Mutating a minibinder against acylphosphatase

Target, acylphosphatase: MKAVHIIVHGVVQGVGFRYFVWRRARAYNIHGWVRNRPDGTVEILAQGEEGMLNEFIKEVKIGPPAAHVTRVDIQESSPDFTLNDFEIRF

Starting minibinder: RQKKIEKIAFRIQKRIFEEIENRGLEKYEGKIESQIDSRIKAFLKNMSDEQLDKMDDSLVSSAAKMMLDAVLNGEILNPEEAVKKILG

Predicted starting complex, target first:
């Protein structure tokens, strides 16, 4: 079990990014949450099996067709074992 | 109260995502995402704690479909009327 905290920069809000992330999290069995930050970035807390988490991160760097990802900041974090689903937060 | 609202909001959003897949509407995800947060917030803000407690899976599904349809049709829902329509 590995966990990461991700900040996605670019044209990433209002383009379906949170639904894209949720769809990918379901596909790779990633638990955590995604939200839009007031500064225009998308924040993700993601945890799962390391191989699947790495693939999830690759998808996040691409984003959905309407998005334009310019930078992705990734920091390792400690797993939160109370997270047993993937949520969209406000 | 705040955590209850957040959990119901997540359930509504999850159902909207499922409806998008079921209807083949993935190309509209950006338009839907840009409008749906405020509609969900307004809907839940207009509910009492008792009404929030009544939000089972059937009512969550009805709310999700109503809000998705409104976005797709370009309609603005009155939040108070939306609550009454869903809860009766």
């Amino acid at each position: 079990m590995k966990a990461v905290h991700i900040i996605v920069h670019g044209v990433v809000q209002g383009v379906g990014f949170r639904y894209f992330v949720w769809r990918r999290a379901r596909a790779y069995n990633i638990h955590g949450w995604v939200r839009n930050r007031p500064d225009g970035t998308v924040e993700i807390l993601a945890q799962g099996e390391e191989g699947m988490l790495n693939e999830f991160i690759k998808e996040v760097k691409i984003g959905p067709p309407a998005a334009h990802v310019t930078r992705v900041d990734i920091q390792e974090s400690s797993p939160d074992f109370t997270l047993n689903d993937f949520e969209i937060r406000f | 109260r705040q955590k209850k609202i957040e959990k119901i909001a997540f359930r509504i959003q999850k159902r909207i995502f499922e409806e998008i897949e079921n209807r083949g509407l993935e190309k509209y995800e950006g338009k839907i995402e840009s409008q749906i947060d405020s509609r969900i917030k307004a809907f839940l803000k207009n509910m009492s704690d008792e009404q929030l407690d009544k939000m089972d899976d059937s009512l969550v599904s009805s709310a999700a479909k109503m809000m998705l349809d409104a976005v797709l049709n370009g309609e603005i829902l009155n939040p108070e009327e939306a609550v009454k329509k869903i809860l009766g």

All structures and binding outcomes here were predicted by computer, and none was measured.

1. The D37E variant was predicted to lose affinity relative to the starting design. On the binder's second helix, D37 had formed a salt bridge with target R18 and packed against target F90. Glutamate kept the charge, but the complex could no longer be placed reliably, so its extra methylene may have been a poor fit. D37 stayed.

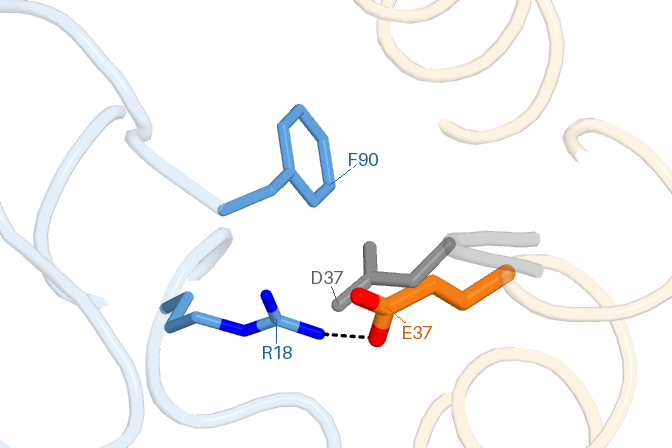
D37E near target R18 and F90, with the old side chain in gray, the new one in orange and target residues in blue. Here and below, any dashes link polar atoms that lie close in one sampled model; some don't hold up in repeat predictions, and the text doesn't count them.

2. Predicted engagement of the target by the K14M variant waned. K14, on the first helix, had rested against target W22. Methionine might seem a natural neighbor for tryptophan, but it gave no dependable binding geometry, leaving no contacts to explain the decline. The mutation was dropped.

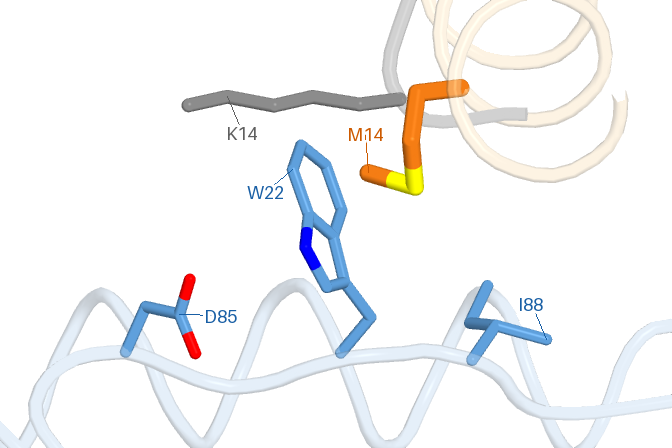
K14M beside target W22, D85 and I88.

3. When Q13M was introduced, modelled binding improved greatly. Methionine on the first helix touched target I88 and F90, as glutamine had, and probably suited these hydrophobic partners better than a polar amide. Nearby contacts shifted too: binder F17 left target R23 for R18 and I88, and binder E18 met target W22 while binder K14 lost it. This became the best design so far.

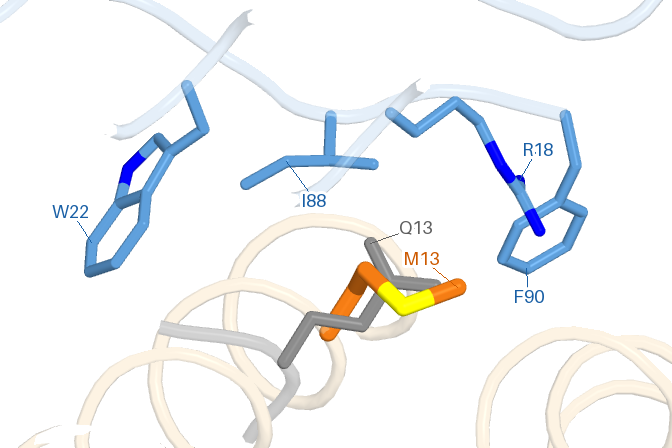
Q13M with target R18, W22, I88 and F90.

4. Applied to that design, E21Y/E33R/K41T was predicted to be very detrimental, and was discarded. E21 had made salt bridges with target R23 and R26, and K41 had touched target F90. E33 had paired with target R18 and hydrogen-bonded to the target backbone from V15 to R18. No reliable complex emerged. An arginine facing R18 was a plausible culprit, though the three mutations could not be separated.

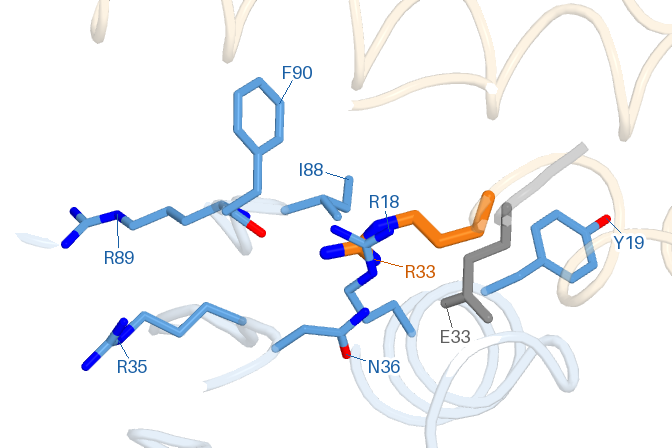
E33R, with the variant laid onto the earlier design's pose, near target residues including R18, Y19 and N36.

5. The next change was E6N/S34Q/K41L, and the computed outcome was an improvement. On the second helix, S34 had only grazed target G14, whereas the longer glutamine packed against it and hydrogen-bonded to its backbone. Leucine kept lysine's contact with target F90, offering the ring an uncharged partner. Position 6 had no stable contact before or after. No mutation could be credited alone, and all three were carried forward.

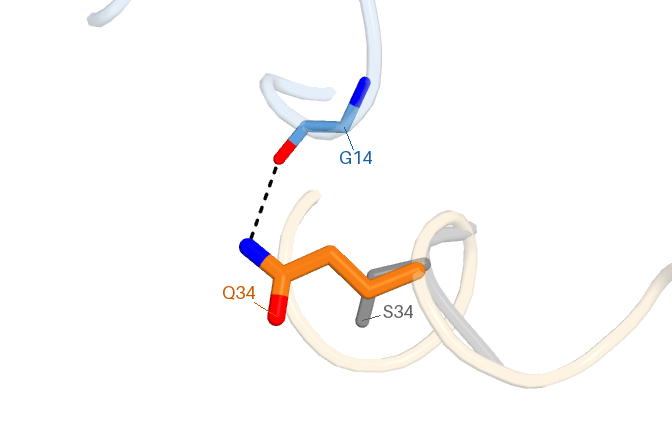
S34Q next to target G14.

6. The F17M variant was predicted to lose much of its affinity against the best design so far. From the first helix, binder F17 had touched target R18, Y19, W22 and I88, while methionine held only Y19 and W22. Binder E18 also lost target W22. A broad, rigid ring apparently filled this site better than a flexible chain, so phenylalanine stayed.

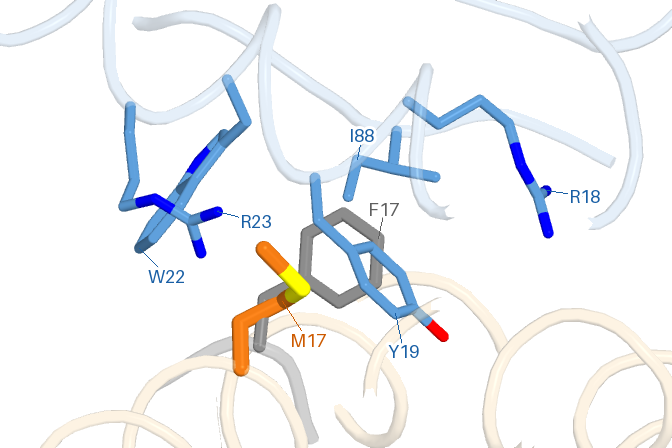
F17M among target R18, Y19, W22, R23 and I88.

7. Modelled engagement by the F10G variant intensified, making it the best design so far. F10 had packed against target R89 and F90, whereas glycine only brushed target I88 and F90. Binder N6 now reached F90 and binder K14 reached I88, although binder I40 lost its packing on F90. Glycine usually costs helix stability, but removing the ring may have let the first helix settle better against the target.

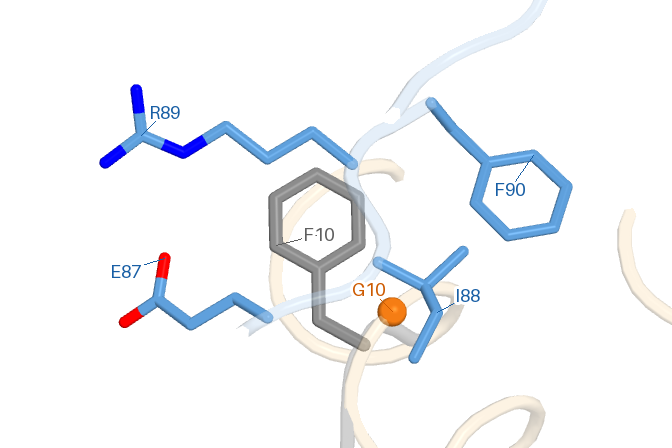
F10G alongside target E87, I88, R89 and F90.

8. With D37S introduced, predicted binding weakened, and the mutation was not kept. Serine still touched target F90, but the salt bridge to target R18 became a hydrogen bond. Binder E33 also lost its hydrogen bond to the target's V15 backbone. Together with D37E, this suggested that both aspartate's charge and its short reach mattered.

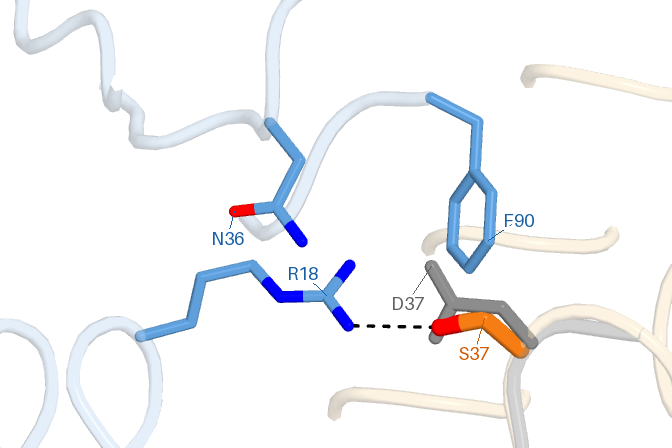
D37S near target R18, N36 and F90.

9. E29V was predicted to be beneficial and was carried forward. On the second helix, valine packed against target G16 and Y19, just as glutamate had, while binder K14 lost its contact with target I88. The contacts alone did not explain the gain. A small hydrophobic group may simply have suited a glycine and an aromatic ring better than a carboxylate did.

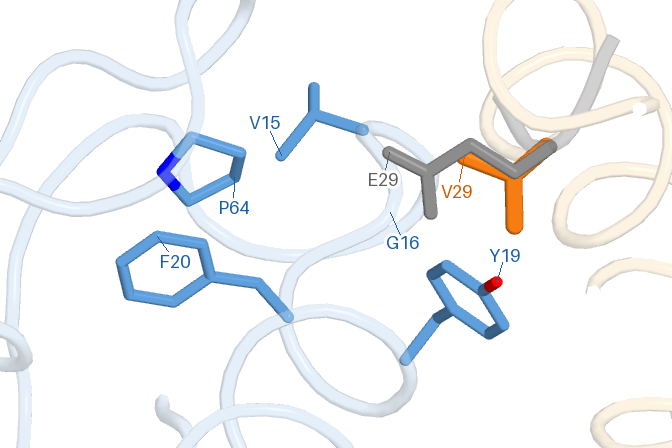
E29V with target V15, G16, Y19, F20 and P64.

10. N46A came next, and the computed outcome was essentially no change from the E29V design. Neither asparagine nor alanine at this second-helix position had a lasting contact with the target, which fitted the result. N46 stayed.

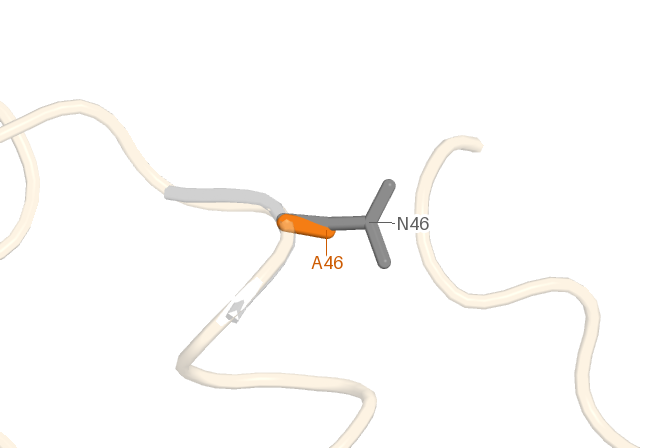
N46A, with no target residue close enough to be drawn.

11. The N6F variant was predicted to keep about the affinity of the best design so far, and was not adopted. Both side chains packed against target F90 from early in the first helix. Offering that ring an aromatic partner here apparently added little.

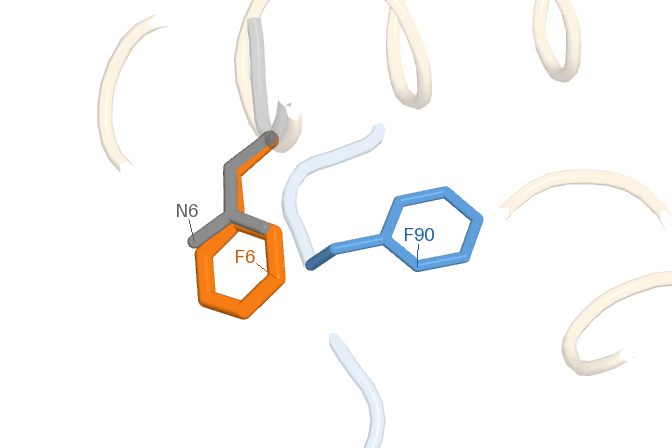
N6F beside target F90.

12. Computed engagement by the K14G/E33R/D37E variant waned sharply, and it was set aside. K14 had by then formed a salt bridge with target D85, while E33 and D37 both paired with target R18. The variant had no trustworthy placement. D37E had already hurt alone, and E33R reversed a charge facing R18, so disruption there was a likely cause, though each mutation's share was unknown.

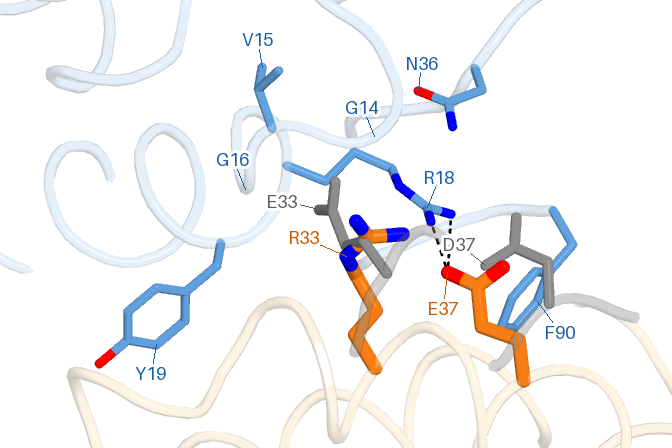
E33R and D37E near target residues including G16, R18 and F90.

13. When A9V/D37A/I40L was introduced, predicted binding weakened greatly, and it was rejected. Valine kept position 9's contact with target F90, but leucine lost I40's faint one. Alanine gave up both D37's salt bridge to target R18 and its packing on F90. Farther away, binder E26 lost a hydrogen bond to target Y19. The earlier results at position 37 pointed toward D37A, without clearing the other two.

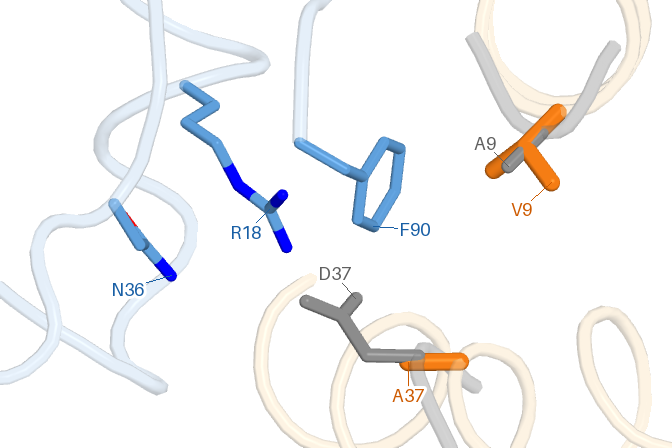
D37A and A9V with target R18, N36 and F90.

14. Applied to the best design so far, L41I was predicted to be neutral. Isoleucine packed against target F90 as leucine had, suggesting that this contact tolerated either branching pattern. Leucine was retained.

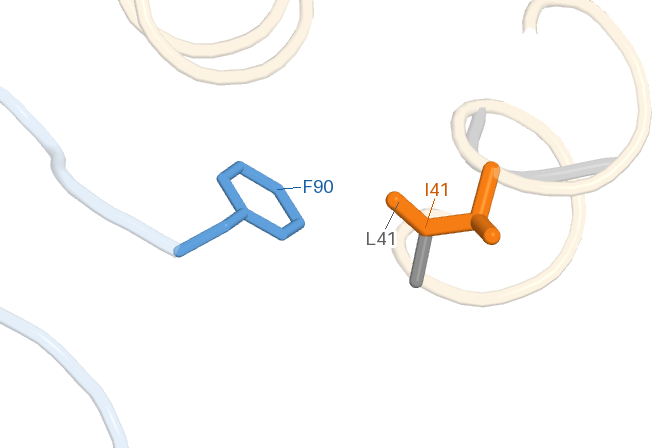
L41I against target F90.

15. The next mutation was K14S, and the modelled outcome was little change. Serine gave up the salt bridge to target D85 and only skimmed target W22 and I88. Lysine stayed, but seemed dispensable here. The earlier decline with K14M may therefore have reflected methionine itself or the different starting background.

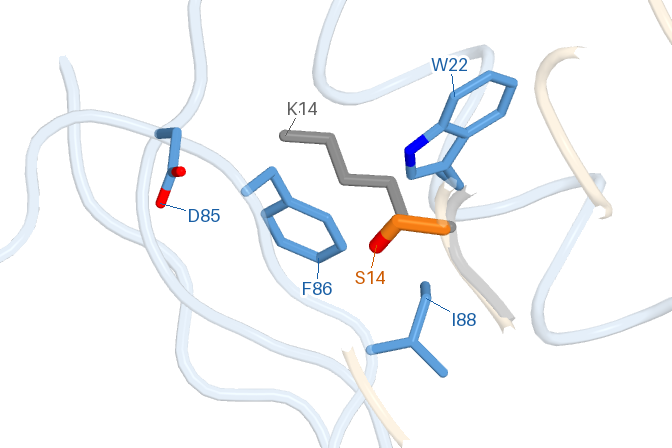
K14S near target W22, D85, F86 and I88.

16. The N6T variant was predicted to hold roughly the same affinity, and was not taken up. Threonine lost asparagine's contact with target F90 at no evident cost. As with N6F, this suggested that position 6 contributed little.

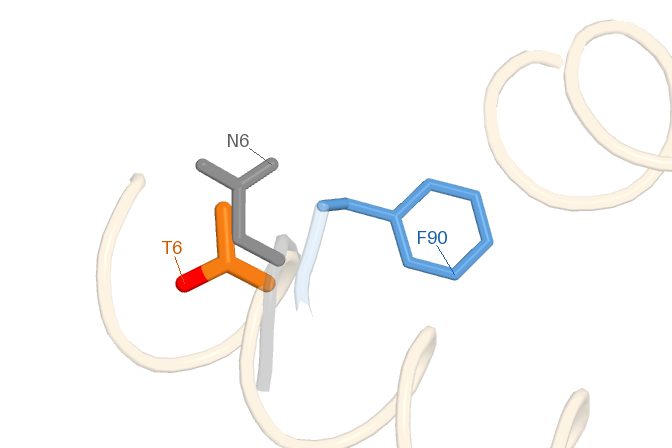
N6T near target F90.

17. Predicted engagement by the E21R variant persisted about unchanged. On the first helix, E21 had touched target W22 and R23 and formed salt bridges with R23 and R26. Arginine kept the packing on R23 but put a positive charge near R26. The contacts did not explain this tolerance, though salt bridges exposed to water often contribute little. E21 stayed.

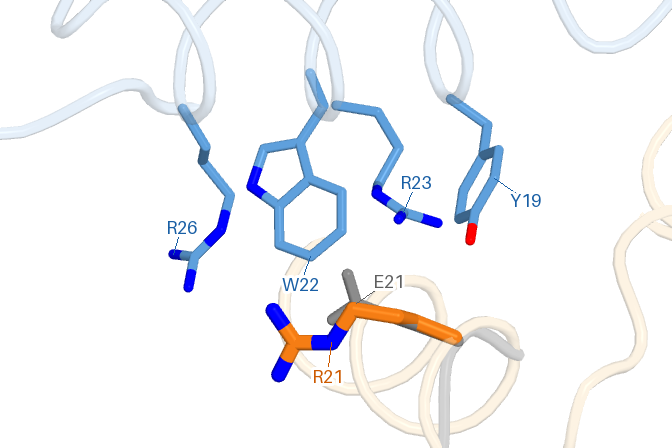
E21R with target Y19, W22, R23 and R26.

The best design overall was design 9, carrying E6N/F10G/Q13M/E29V/S34Q/K41L. It had a confidently modelled interface and was predicted to bind far better than the start.

Final sequence: RQKKINKIAGRIMKRIFEEIENRGLEKYVGKIEQQIDSRILAFLKNMSDEQLDKMDDSLVSSAAKMMLDAVLNGEILNPEEAVKKILG

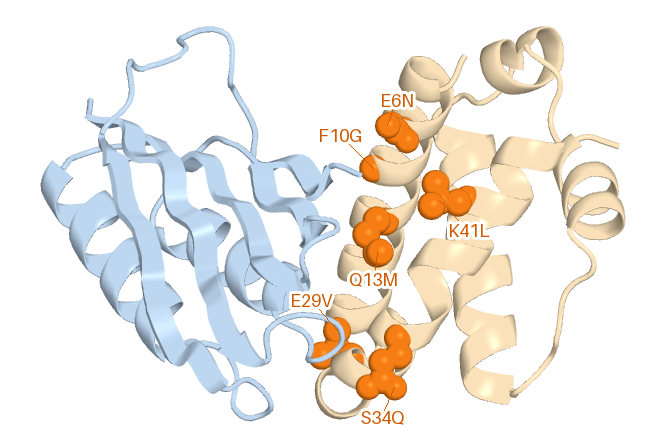
The final complex, with the target in pale blue, the binder in pale orange and side chains that differ from the start as orange spheres.

For this target, the predictions favored acidic side chains around its R18. Binder position 37 did best as aspartate, and binder E33 both paired with R18 and hydrogen-bonded to the nearby backbone. Designs with E33R fared badly, although it was never tried alone.

They also favored well-fitted hydrophobic packing: methionine at binder position 13 against target I88 and F90, phenylalanine at 17 against target R18, Y19, W22 and I88, and valine at 29 against target G16 and Y19. More bulk was not always better, since glycine beat phenylalanine at position 10. Binder Q34 on target G14 and L41 on target F90 were supported only as part of a combination, with isoleucine serving about equally at 41.

Binder positions 6 and 46 tolerated the single mutations tried, and the salt bridges from binder K14 and E21 each appeared optional. The changes the predictions argued against were lengthening or neutralizing binder D37, replacing the ring of binder F17 with methionine and, at least in the starting design, K14M.